# Mutations in a minibinder against a Gemmatimonadota gamma-glutamylcyclotransferase

The surface that the binder covered on this Gemmatimonadota gamma-glutamylcyclotransferase consisted mainly of strands, bordered by loops and a short stretch of helix. The 79-residue minibinder lay across it with a long loop and its third helix.

Target sequence: MKSMLEPGLLYFAYGCNMDRELLAGVLDRDPGPGQAARLDDWRLAFNKGGEGGAGWRIVANLMEAQGCVVYGVVYRLPADRLKRLDEFEGVPHHYRRTTVWVEPLRRRAAQAALAYLAQSGHLVTEGEPHPEYLGHLLRGGAAHGCPAAYLDWLRDLARGDARECFRPID

Starting binder sequence: EEEEEDWDEDERQEAIQFLESAVQEAEESGDDPITFEELRKLLDERGLARYFKFSDDFAPFFIFDSNALRALIKYFRAN

Here is the predicted structure of the unmutated complex.
Amino acid sequence: MKSMLEPGLLYFAYGCNMDRELLAGVLDRDPGPGQAARLDDWRLAFNKGGEGGAGWRIVANLMEAQGCVVYGVVYRLPADRLKRLDEFEGVPHHYRRTTVWVEPLRRRAAQAALAYLAQSGHLVTEGEPHPEYLGHLLRGGAAHGCPAAYLDWLRDLARGDARECFRPID
Amino acid sequence: EEEEEDWDEDERQEAIQFLESAVQEAEESGDDPITFEELRKLLDERGLARYFKFSDDFAPFFIFDSNALRALIKYFRAN
Repeated sequence: MKSMLEPGLLYFAYGCNMDRELLAGVLDRDPGPGQAARLDDWRLAFNKGGEGGAGWRIVANLMEAQGCVVYGVVYRLPADRLKRLDEFEGVPHHYRRTTVWVEPLRRRAAQAALAYLAQSGHLVTEGEPHPEYLGHLLRGGAAHGCPAAYLDWLRDLARGDARECFRPID
Repeated sequence: EEEEEDWDEDERQEAIQFLESAVQEAEESGDDPITFEELRKLLDERGLARYFKFSDDFAPFFIFDSNALRALIKYFRAN
């Protein structure tokens, strides 16, 4: 009976898809409410080269970093929408799917979630993301309850004014 | 239902050692990811597959590269 009551796939968004309205466009379906979550032993980096033309030149990626934390939003992803998400992320050429373990802030239990990591061929020198792109992270983070200190740090990181590793105050 | 939540400590250590070897092999071979079904098959060959309790409907969507395997090792050590 477990599979008959399936809650959907968990998807950890740490980039522009933290913004529920943007993600709804990507999926062509409202994903429903997300939950703020933390990912331990990773750091956020603006080091993935985006599409030229109408797209953003530099976007978010995750890098393994012992002791650092990334905040984002975990959504229940309808399985029939995974293809749309992969297409948006440019799988396999731009990003690849992986598995991470995240902890929703309202619960202290790690849960497996899909996440996207930049392919090595699209890594670029860290730089400042477009304000519109950053805006999606900030709005999505605020709307879902990511810590204000993280969002302040994210603004500083985007300008090159912060250390690469966010460590929450205990 | 035959699945167990509690681990024999020897089996836990065997699973961890297997996963550590898998991480090393993945890193040495260009970090090609494997699916959950592939990982489960490899564990099944060692009698360990029944300890991986993912929903059957969603397990096929999870992919394990070296970072995911390291995270799984950490999870097993903590639980």

All structures and binding changes described here were computed by a predictive model, and none was measured experimentally. Each variant carried one new binder mutation and was compared with the template, the best design up to that point.

## A68Q

A68Q, in helix 3, was expected to hurt binding. Ala68 had rested against target Thr99, whereas the glutamine variant could not be placed with confidence. The longer side chain may not have fitted, although that remained uncertain without a reliable pose.

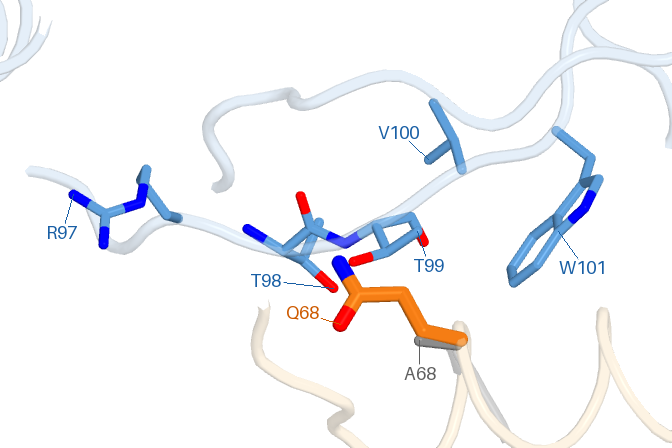
A68Q laid onto the earlier pose beside target residues Arg97 to Trp101, with the old side chain gray, the new one orange and the target blue. These views use one predicted model apiece and draw its polar contacts as dashes; the description keeps to bonds found in a majority of the models.

## A71G

A71G scored far above the starting design and became the template. Removing this helix 3 methyl group left only marginal contact with target Trp101, while binder Phe54 gained contact with target Met4. Glycine usually destabilizes a helix, but here the extra room may have let the binder settle more favorably.

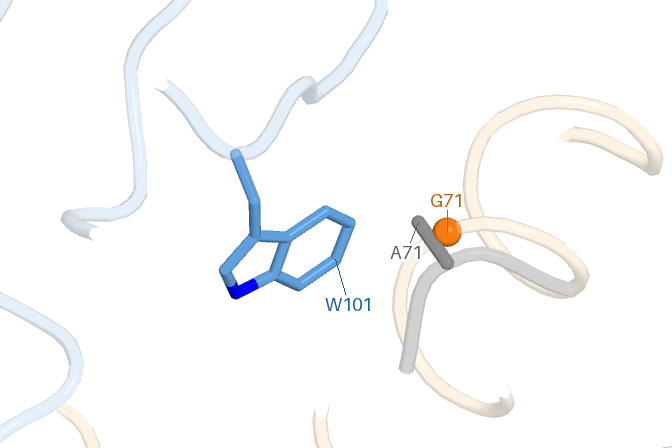
A71G beside target Trp101.

## I63P

The loop mutation I63P was expected to reduce affinity and was set aside. Proline kept the backbone hydrogen bond to target Thr99 and added packing against Arg97 and Thr98, so the contacts did not explain the decline.

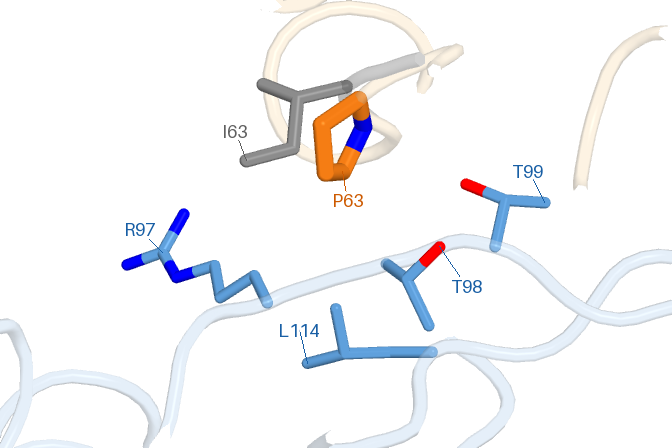
I63P with target Arg97, Thr98, Thr99 and Leu114.

## F62V

F62V scored below the template. From the loop, Phe62 had reached across target Leu5, Leu9, Thr99, Ala112, Ala113 and Leu114, whereas valine only grazed Thr99. Binder Ile63 gained contact with target Thr98, but binder Phe64 lost Thr99. Valine was probably too short to cover this largely nonpolar patch.

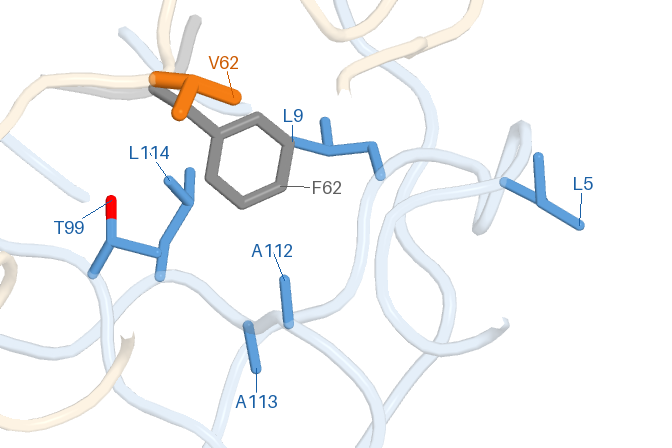
F62V among target Leu5, Leu9, Thr99 and Ala112 to Leu114.

## F61W

At the preceding loop position, F61W was expected to hurt. Tryptophan still met target Leu9 and Leu82 but lacked the contact with Ala79 and the backbone hydrogen bond to Arg97. Binder Phe54 also left target Met4, suggesting that the larger ring disturbed the seating of the loop.

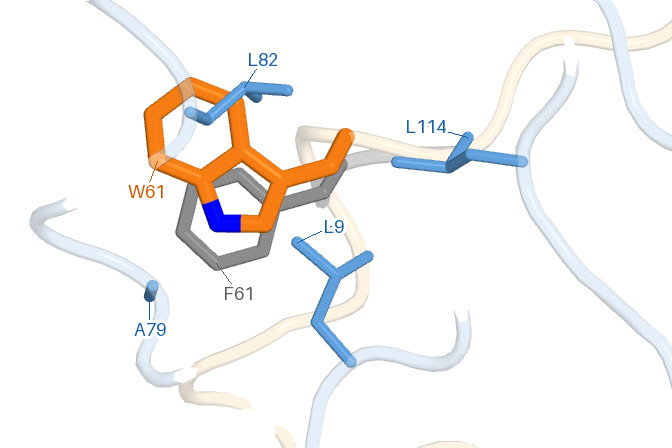
F61W with target Leu9, Ala79, Leu82 and Leu114.

## I34L

I34L was expected to enhance affinity and was carried forward. Neither side chain at this loop position made sustained contact with the target. The benefit may have arisen within the binder's own fold, but the interface gave no explanation.

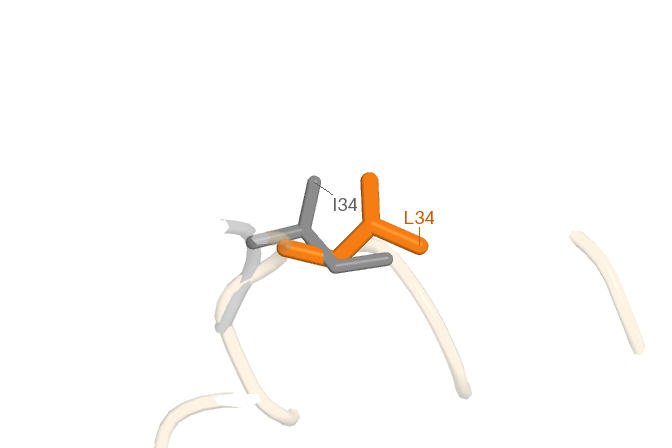
I34L, with no target residue close enough to be drawn.

## Y75M

Y75M, in helix 3, scored level with the template and was not retained. Methionine preserved packing against target Trp101 and Ala110, although contact with Met4 disappeared, as did the backbone hydrogen bond from binder Phe61 to target Arg97. A flexible nonpolar chain apparently served about as well as the ring.

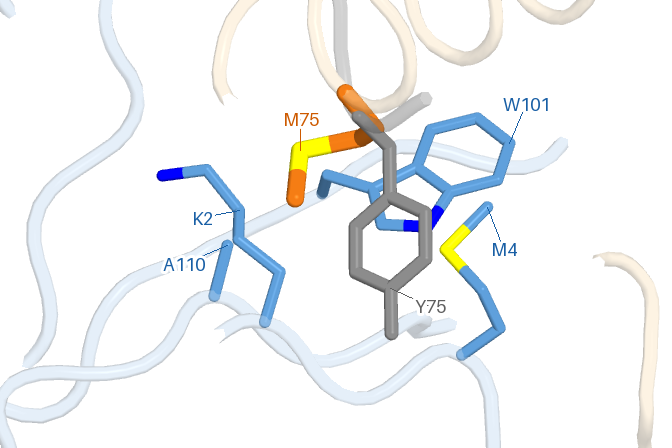
Y75M near target Lys2, Met4, Trp101 and Ala110.

## E3P

No appreciable change was expected from E3P, so the template stood. Neither residue at this N-terminal loop position engaged the target steadily. Binder Tyr75 and Phe76 both lost contact with target Met4, without evident cost.

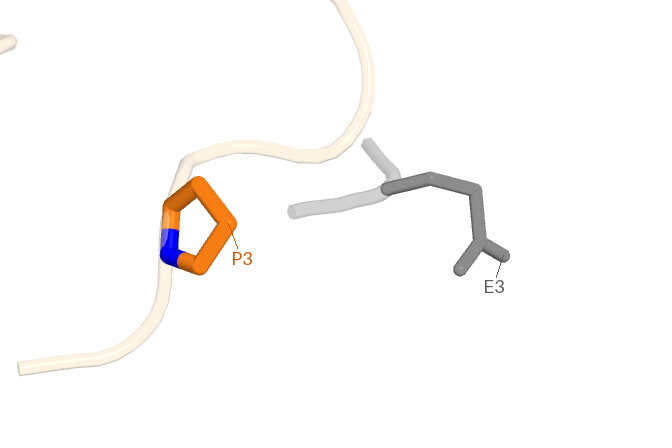
E3P, with the old binder laid onto the new pose and no target residue close enough to be drawn.

## L72F

The helix 3 mutation L72F was expected to reduce affinity. Leucine had touched both Met4 and Trp101 of the target, but phenylalanine kept only Trp101, and binder Phe76 also lost Met4. Since Met4 contacts had been shed harmlessly before, a poor fit of the rigid ring may also have contributed.

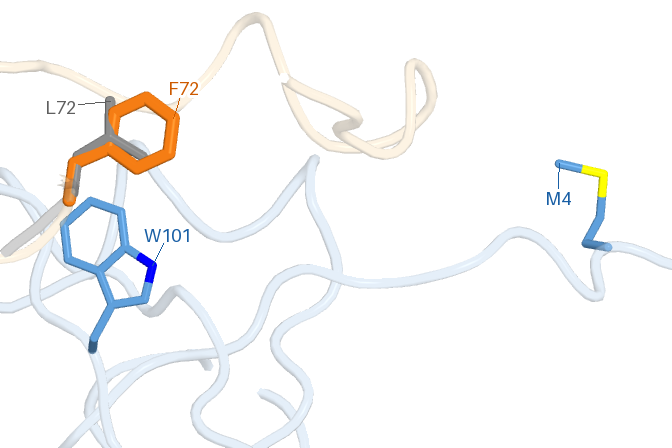
L72F with target Met4 and Trp101.

## F62W

F62W scored below the template. Tryptophan covered the same target residues as phenylalanine had: Leu9, Thr99 and Ala112 to Leu114. However, binder Phe61 lost its hydrogen bond to target Arg97, while binder Phe64 and Phe76 lost target Thr99 and Met4, respectively. Together with F62V, this suggested a site closely matched to phenylalanine in size.

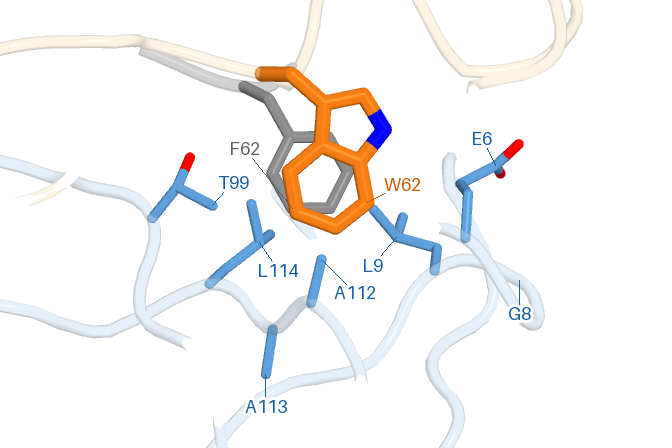
F62W among target Leu9, Thr99 and Ala112 to Leu114.

## F52L

F52L was expected to help, and it joined A71G and I34L in the template. Both side chains at this loop position merely brushed target Met4, leaving the gain unexplained by contacts.

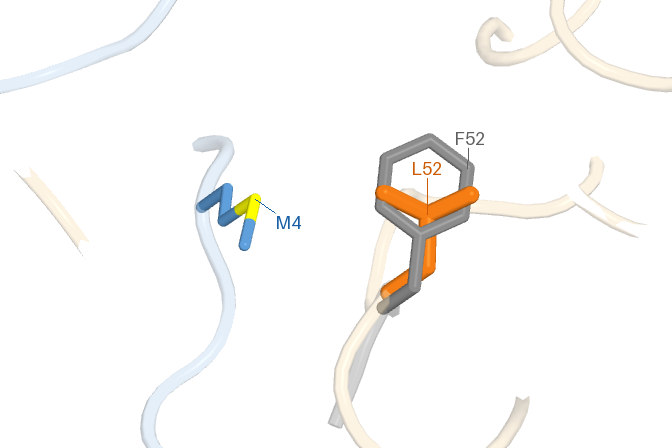
F52L near target Met4.

## K53I

K53I scored far below the template. Lys53, in the loop, had lain against target Met1 and formed a backbone-to-backbone hydrogen bond with Met4. In the variant the binder shifted, leaving isoleucine loosely beside target Ala110, Gln111 and Ala112.

Binder Ala68 gained a backbone hydrogen bond to target Trp101, and binder Tyr75 reached Ala110. However, binder Phe54 and Asn67 lost target Leu5 and Glu64, respectively, and the salt bridge from binder Lys74 to target Asp41 gave way to simple packing. The branched side chain may have disfavored the loop conformation that held the target's N-terminus.

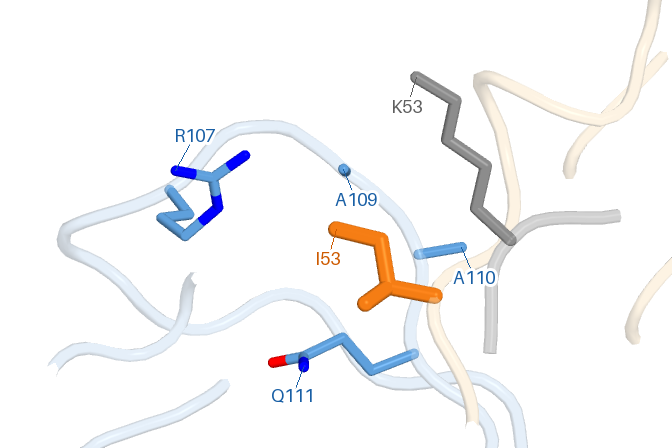
K53I, with the old binder laid onto the new pose, near target Arg107, Ala109, Ala110 and Gln111.

## E2D

E2D was expected to leave affinity essentially unchanged and was not kept. The shorter acid no longer reached target Lys2, and binder Phe54 lost target Leu5. The contact made by the binder's N-terminal loop thus appeared dispensable.

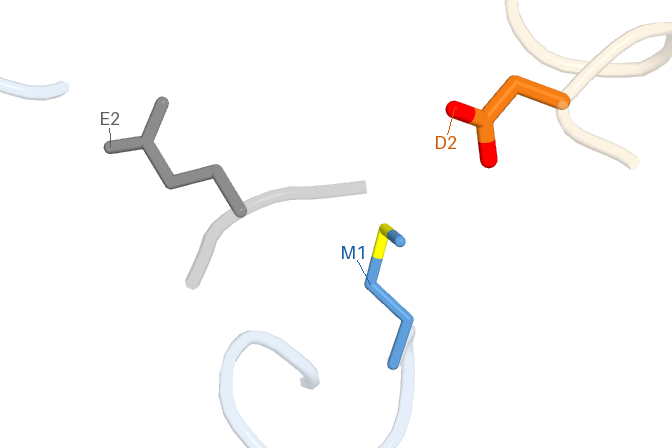
E2D, with the old binder laid onto the new pose, near target Met1.

## G71A

Restoring alanine through G71A was expected to hurt. The methyl group again pressed on target Trp101, while binder Phe54 exchanged target Leu5 for Trp101. As in the earlier comparison, closer contact at position 71 accompanied a poorer prediction.

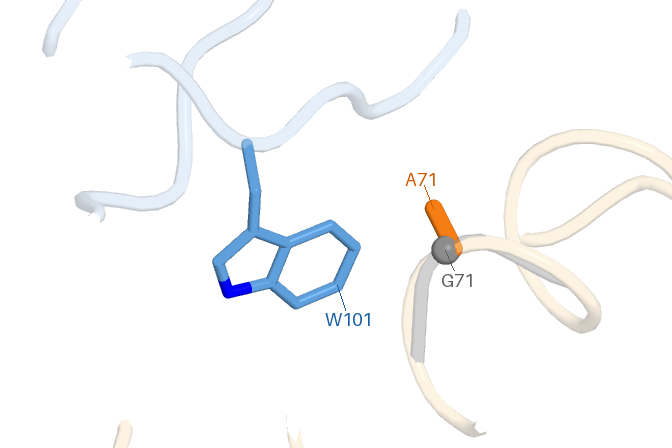
G71A beside target Trp101.

## G71W

With G71W, the design scored far below the template. The new ring met target Trp101, but binder Tyr75 lost that residue, and binder Asn67 lost its hydrogen bond to target Thr98. The order of glycine, alanine and then tryptophan suggested that bulk here kept helix 3 from seating well.

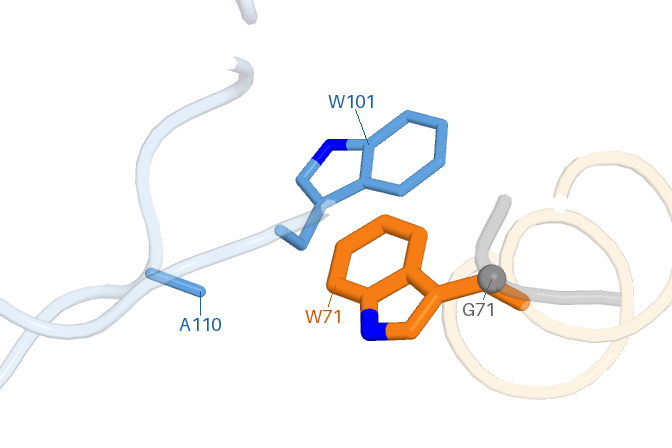
G71W with target Trp101 and Ala110.

## K74F

K74F, also in helix 3, was expected to reduce affinity sharply. Lysine had formed a salt bridge with target Asp41, whereas phenylalanine found no lasting partner and the binder moved. The charge pair had probably helped to fix the helix in place.

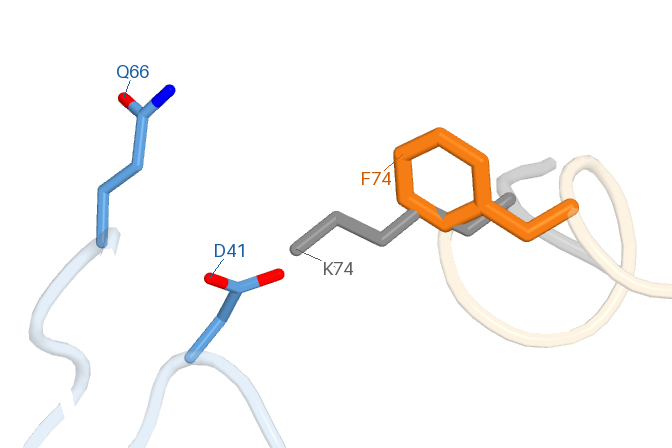
K74F near target Asp41 and Gln66.

## R70L

One helical turn earlier, R70L was expected to hurt. The arginine's salt bridge with target Glu64 was replaced by a glancing contact. Being shorter and uncharged, leucine could not complement the carboxylate, which probably accounted for the loss.

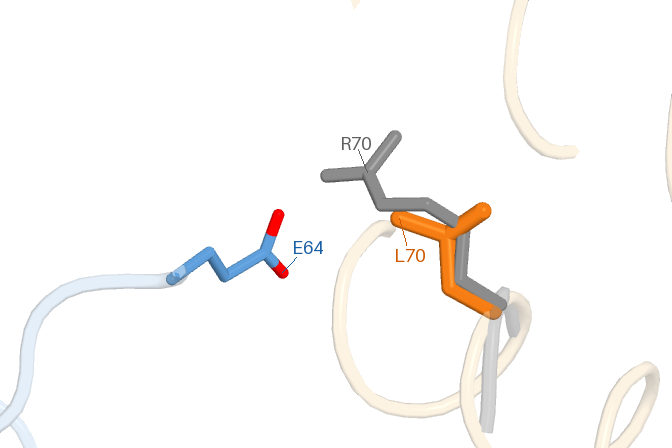
R70L beside target Glu64.

## I63P on a later template

Introduced into the template that now carried I34L and F52L, I63P was expected to enhance affinity and was retained. Proline again lay against target Arg97 and Thr98. It kept one backbone hydrogen bond to Thr99 but lost the backbone-to-backbone bond, consistent with its lack of an amide hydrogen. Binder Tyr75 also gained target Ala110.

Proline's own contacts matched those of the earlier attempt and did not explain the opposite outcome. Any benefit from stiffening the loop may have depended on the surrounding sequence.

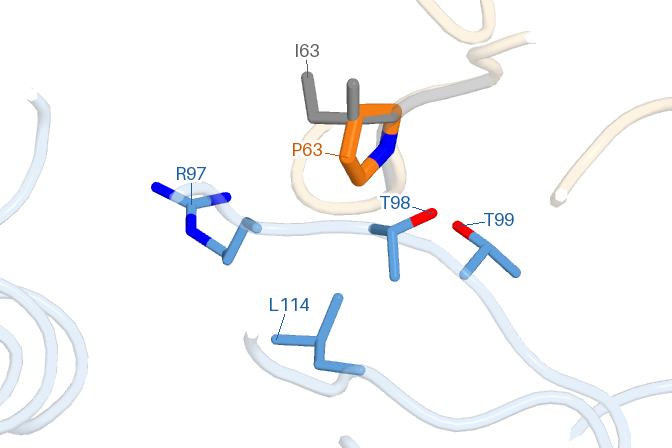
I63P on the later template, with target Arg97, Thr98, Thr99 and Leu114.

## The resulting design

The best design combined I34L, F52L, I63P and A71G. It scored far above the starting binder, and its interface was predicted with confidence.

Final binder sequence: EEEEEDWDEDERQEAIQFLESAVQEAEESGDDPLTFEELRKLLDERGLARYLKFSDDFAPFFPFDSNALRGLIKYFRAN

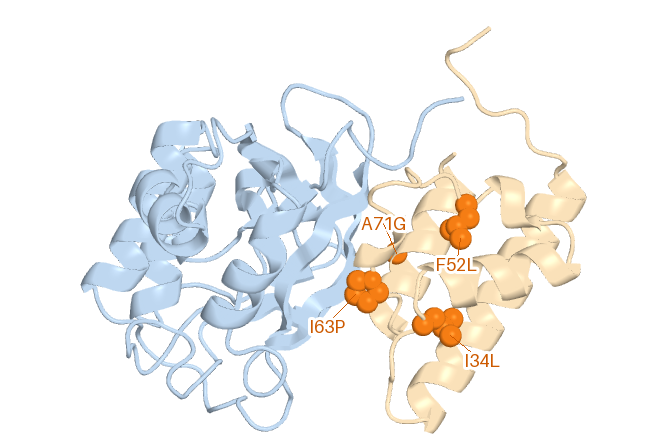
The whole final complex, with the target pale blue, the binder pale orange and the side chains that differ from the start as orange spheres.

## What the predictions favored

In the binder's loop, the predictions favored phenylalanine at position 62, over target Leu9, Thr99 and Ala112 to Leu114, and at position 61, against Leu9, Ala79 and Leu82. Tryptophan was disfavored at both, as was valine at 62. Lysine was preferred to isoleucine at 53, whose backbone bonded to target Met4. Leucine at 34 and 52 helped for unclear reasons, and proline at 63 helped only in the later background.

In helix 3, the predictions favored small residues facing the target's strand: alanine at 68 against Thr99 and, above all, glycine at 71 beside Trp101. Leucine suited position 72 better than phenylalanine, while 75 accepted tyrosine or methionine. Positive side chains were preferred at 70 and 74, opposite target Glu64 and Asp41. Binder Asp65 and Asn67 supplied further polar contacts to target Arg96 and Thr98, although neither was mutated. The changes most consistently disfavored were added bulk at closely packed positions and hydrophobic replacements for the two basic residues of this helix.